# A nanobody against a Bacteroidales DUF4325 protein

The target was a DUF4325 domain-containing protein from Bacteroidales, possibly just one domain of it. The site lay where a loop and neighbouring helices presented aromatic, aliphatic and charged groups.

Target: MQTLLLADLIGTELQSRTEAKRILTYISSSTYEKDIVIDFQGVMFISRSFADEFCEITEQHKLTHTIDVINKNEYVETVLDIVLRNRYQPKNVPDTGETKTFRDMDSLSEFLLTI

Starting nanobody: QVQLQESGGGLVQPGGSLRLSCAASGSFLEIFNAGWYRQDPGKGRELVALILINGVTNYAGSVKGRFTISRDNAKNTVYLEMSSLKPEDTAVYYCNAEATFGRDDDEFFWGQGTQVTVSS

All structures and binding effects here were computed, and none was tested experimentally. Numbering is sequential along each chain, with no antibody scheme. Each step was made on, and compared with, the best design so far. Mutations always refer to the binder.

## The Y75 helix and the F45 patch

Step 1, L52Q, was predicted to bind worse. CDR2's L52 had rested on target Y75, T78 and V79, and the variant could not be placed reliably. A polar amide probably suited that largely hydrophobic surface poorly.

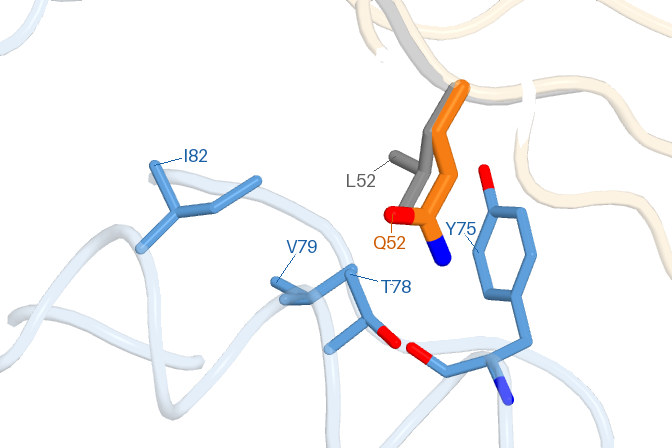
L52Q overlaid on the earlier pose near target Y75, T78, V79 and I82, with the old side chain gray, the new one orange and target residues blue. Each close-up shows one of several predicted models, with close polar atoms joined by dashes; only those that persist from model to model count as bonds in the text.

In step 2, L29F/G102S/F108K, the modelled interaction got weaker, and no dependable pose emerged. In CDR3, F108 had packed against target Q15, F45 and S47, and G102's backbone had hydrogen-bonded to target D106. CDR1's L29 had no consistent partner. Trading an aromatic ring for a charge was a plausible cost, but it was not tested alone.

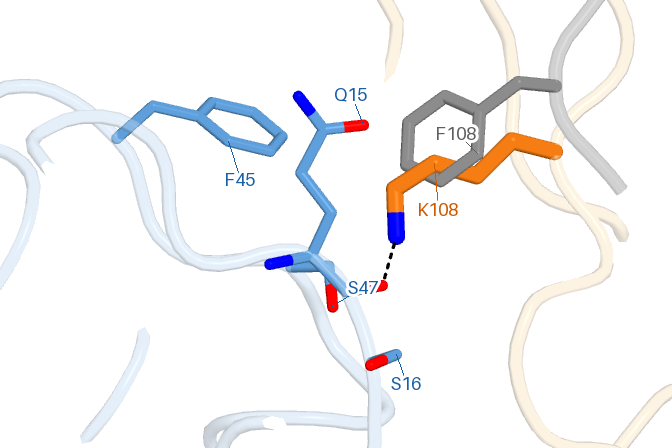
F108K beside target Q15, S16, F45 and S47.

## The rim of the interface

Step 3, I31T, was expected to hurt. I31 in CDR1 had made no lasting target contact and the variant's pose was uncertain, so contacts offered no explanation.

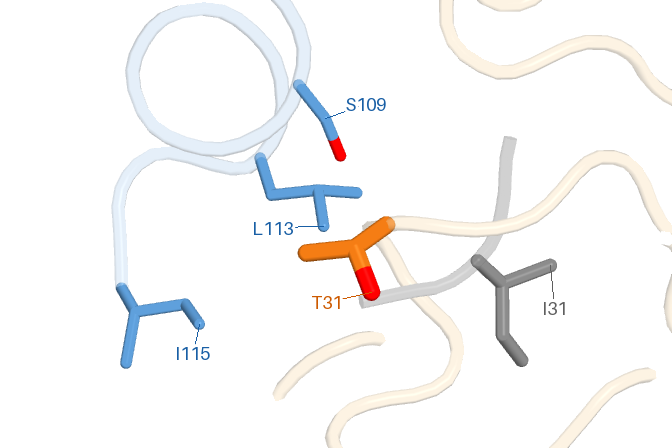
I31T on the earlier pose, with target S109, L113 and I115.

G102I, in step 4, was expected to be a weaker binder. With no reliable pose, the fate of the backbone bond to target D106 was unknown. Glycine permits backbone angles that larger residues resist, which CDR3 may have needed.

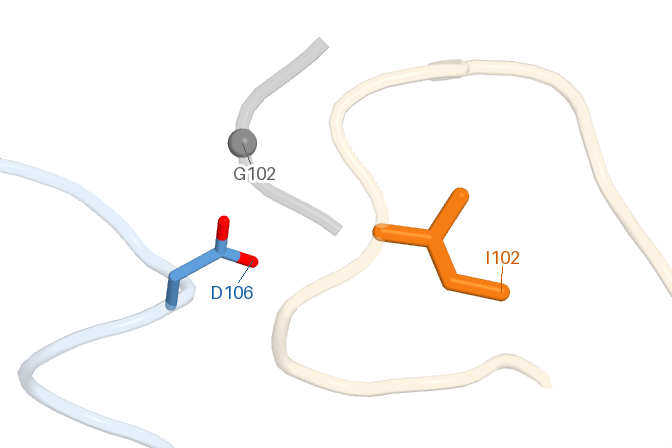
G102I on the earlier pose, near target D106.

Step 5 combined S27F/N33T/F101Y and was predicted to bind worse. CDR1's N33 had touched target F45, the backbone of CDR3's F101 had bonded to target R48, and S27 had no regular contact. The variant's placement was unresolved, and no single mutation could be blamed.

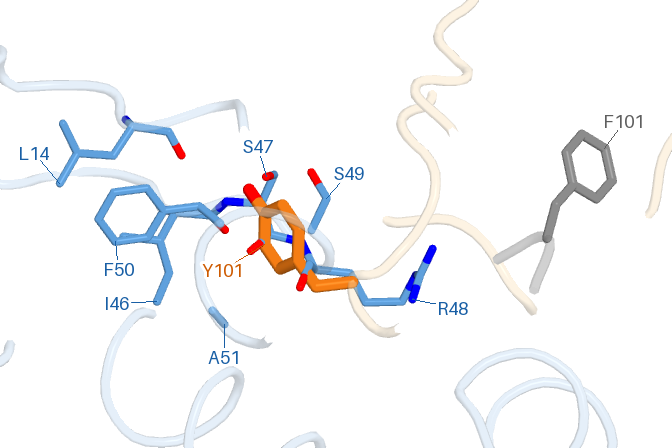
F101Y on the earlier pose, with target L14, I46, S47, R48, S49, F50 and A51.

The modelled interaction weakened with I31M in step 6, again without a trustworthy pose. Since both a polar and a hydrophobic replacement fared worse, I31 may have helped shape CDR1.

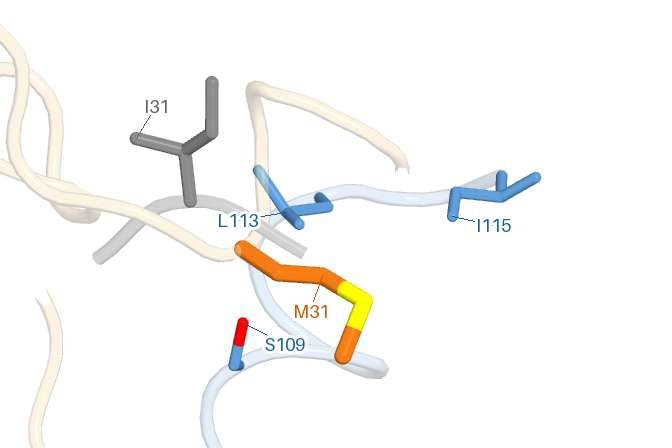
I31M on the earlier pose, with target S109, L113 and I115.

Step 7, I53R, was expected to hurt. This CDR2 isoleucine had no stable target partner, and the arginine variant found no convincing pose, leaving the cause unclear.

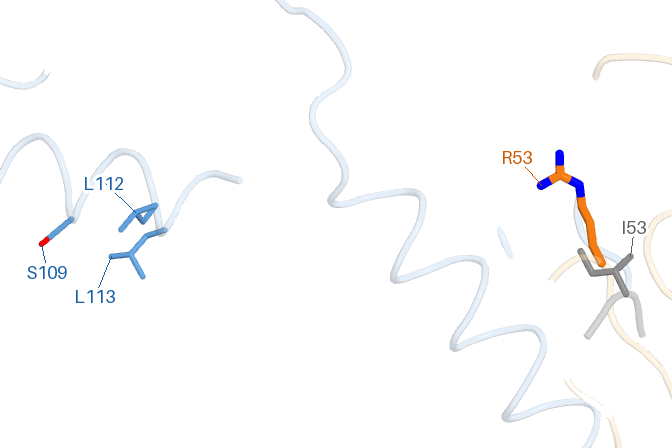
I53R with target S109, L112 and L113.

## Around target R48 and I46

For step 8, L29F/E98S, the prediction was worse binding. E98 in CDR3 had packed against target S47 and R48 and hydrogen-bonded to R48's backbone, while L29 had no steady contact. Serine was probably too short to do the same job, though the pose was uncertain and L29F may have contributed.

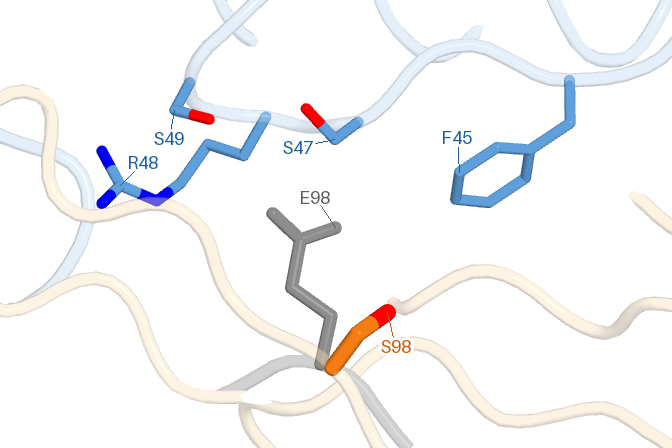
E98S on the earlier pose, with target F45, S47, R48 and S49.

Step 9, S27I/F32L, was expected to be a weaker binder. CDR1's F32 had lain against target R48 and V79, whereas S27 had no persistent partner. Leucine lacks the flat ring that suits an arginine neighbour, but this was only a possible cause, with two mutations and no clear pose. The starting design remained the best so far.

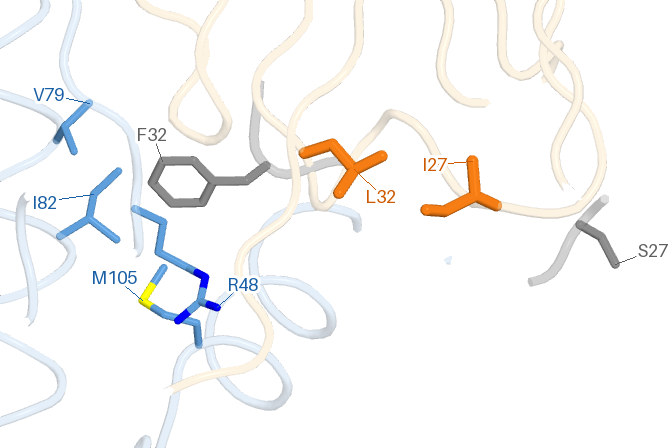
F32L and S27I on the earlier pose, with target R48, V79, I82 and M105.

With N33Q in step 10, the modelled interaction got much stronger. Asparagine had only packed on target F45. Glutamine kept that contact and added hydrogen bonds to target Y75 and the backbone of I46. One extra methylene apparently brought the amide within reach of both. Binder framework Y37 also gained a hydrogen bond to target E13, and N33Q was carried forward.

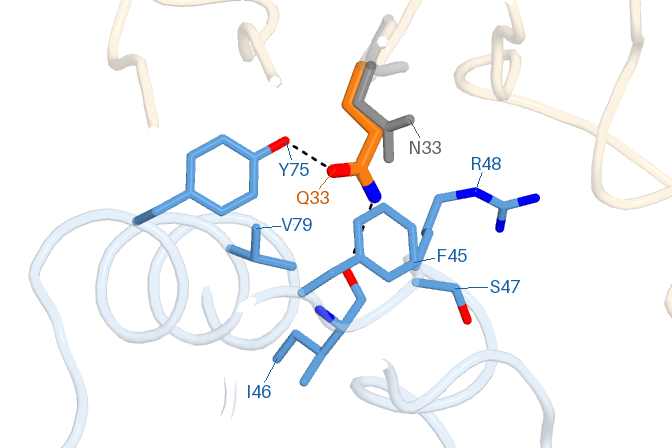
N33Q among target F45, I46, S47, R48, Y75 and V79.

## The CDR2 and CDR3 loops

Step 11, L52I/G102L, was predicted to bind worse. I52 kept leucine's partners, target Y75, T78 and V79, and binder V56 gained contact with T78. G102, by then only grazing target R48, became a leucine with no consistent contact. The result fitted a preference for glycine at 102, although isoleucine's different branching could also have mattered.

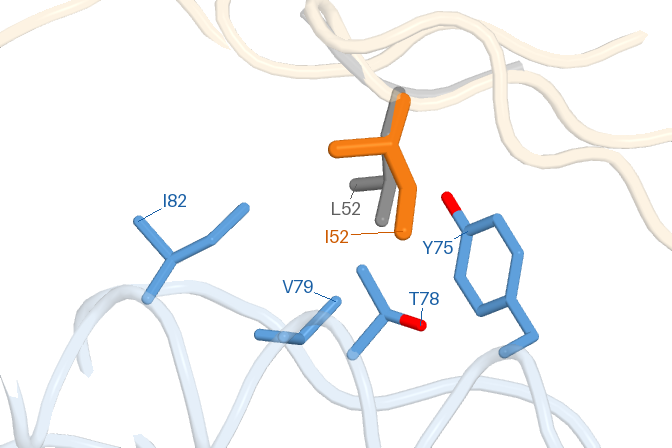
L52I with target Y75, T78, V79 and I82, the old binder overlaid on the new pose.

Step 12, F101Q/E107N, was expected to leave binding about the same. Both CDR3 positions only brushed target R48, before and after. Binder E98 gained a hydrogen bond to the backbone of target S49, while binder V56 lost contact with target E74. Neither mutation was kept.

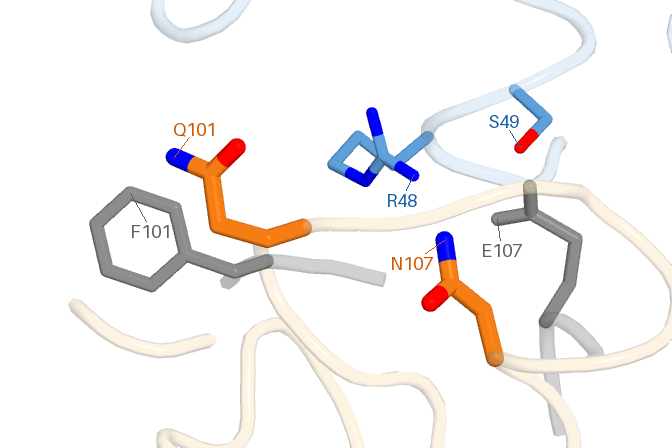
F101Q and E107N near target R48 and S49.

L29S/R103G, in step 13, was expected to help. Neither original residue had a steady target contact. S29 still had none, but the backbone of CDR3's G103 hydrogen-bonded to target R48, and binder V56 shifted its packing from target E74 to T78. Added loop flexibility or the removal of an unused hydrophobic side chain might have been responsible. Both mutations were carried forward.

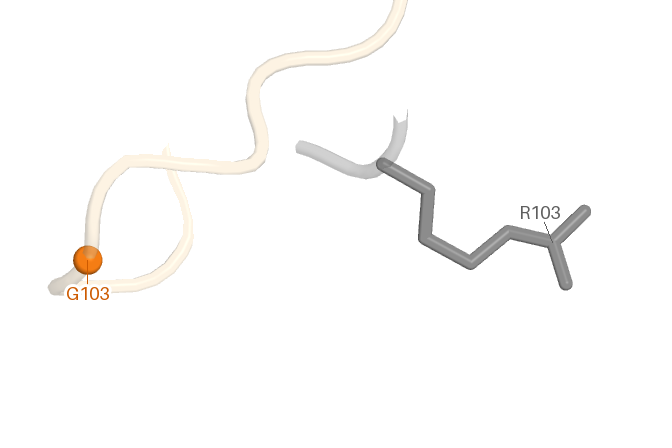
R103G with the old binder overlaid on the new pose, no target residue being near enough to draw.

Step 14, N54L/T100I/G103R, was expected to be a stronger binder. CDR2's N54 had scarcely reached target T78 and I82, whereas leucine packed against target I82, F102, D104, M105 and L108, a mostly hydrophobic group that likely suited it. In CDR3, I100 packed on target R48, which threonine had only skimmed. The restored R103 kept the backbone bond to R48, so glycine was not required for it. It also packed on target L113 and bonded to its backbone.

Elsewhere, binder E30 gained packing on target F102 and F111, and binder L47 on target E13, while binder D104 lost its backbone bond to target R17. The three mutations shared the credit, and this became the best design so far.

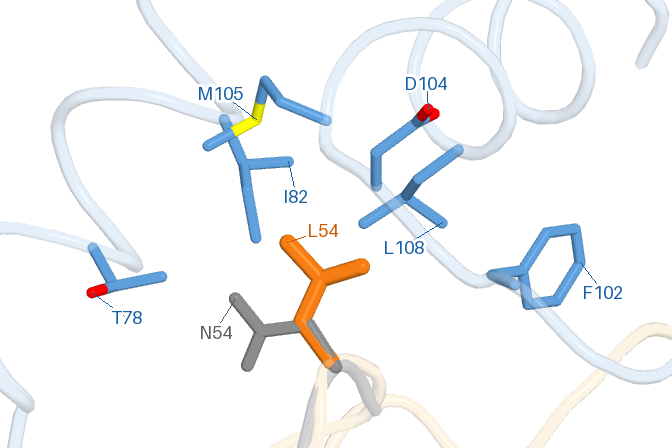
N54L with target T78, I82, F102, D104, M105 and L108, the old binder overlaid on the new pose.

## Around target Y75

Step 15, V56T/Y59D/E98T, was predicted to bind far worse. In CDR2, T56 kept valine's contacts with target E74 and Y75 but lost T78, and position 59 stayed marginal to target M44. T98 lost all of glutamate's contacts with target S47 and R48. Binder L47 and L54 also lost packing on target E13 and I82, respectively, and binder N73 lost its bond to the backbone of target K100. Shortening residue 98 was a likely contributor, as in step 8, but was never isolated.

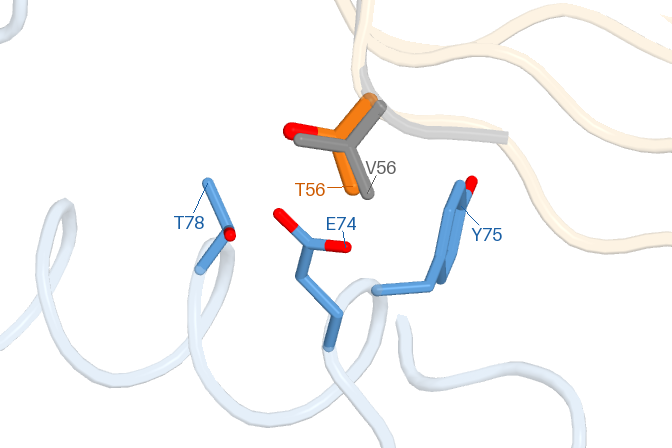
V56T beside target E74, Y75 and T78.

In step 16, Q33F made the modelled interaction much weaker. Phenylalanine still touched target F45, but lost both of glutamine's hydrogen bonds and its packing on target Y75. Binder N58 lost its packing on Y75 too. New contacts from binder S29 to target I115 and binder R103 to the backbone of target Q89 did not compensate. Even between two aromatic target residues, this position appeared to need a hydrogen-bonding group.

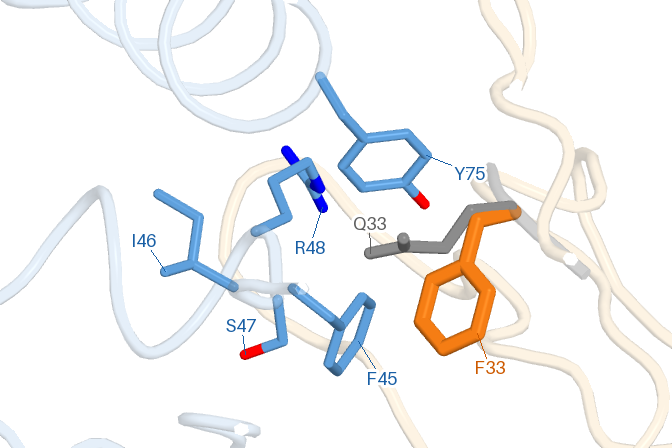
Q33F among target F45, I46, S47, R48 and Y75.

## The whole interface

The best design overall came from step 14 and carried L29S/N33Q/N54L/T100I. It had a confidently modelled interface and was predicted to bind far better than the start.

Final nanobody: QVQLQESGGGLVQPGGSLRLSCAASGSFSEIFQAGWYRQDPGKGRELVALILILGVTNYAGSVKGRFTISRDNAKNTVYLEMSSLKPEDTAVYYCNAEAIFGRDDDEFFWGQGTQVTVSS

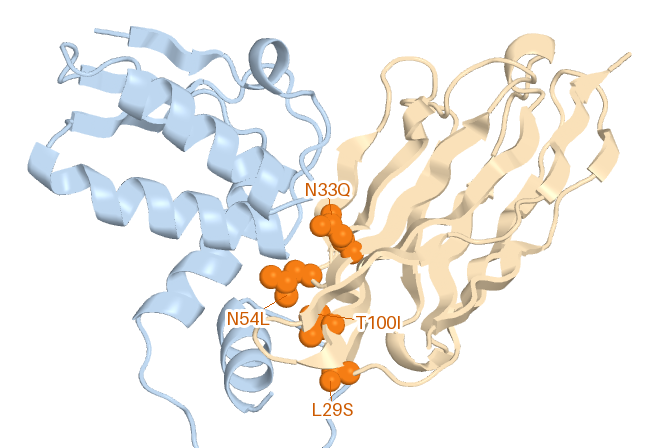
The whole final complex, target pale blue and binder pale orange, with side chains that differ from the start as orange spheres.

The predictions most clearly favored glutamine at binder position 33, long enough to bridge target Y75 and the I46 backbone. Around it, they favored hydrophobic packing: L50 and F108 on target F45, L52 and V56 along the Y75 helix, and I53 and L54 on target F102 and L108. Target R48 was met by binder F32, E98 and I100, backbone hydrogen bonds from CDR3, and a salt bridge with binder D106. Evidence for many of these came from combined mutations or from the pose alone.

The predictions argued against phenylalanine at binder position 33, glutamine at 52, arginine at 53, isoleucine at 102, and threonine or methionine at 31. Less directly, they discouraged shortening E98 or giving up the rings of F32 and F108.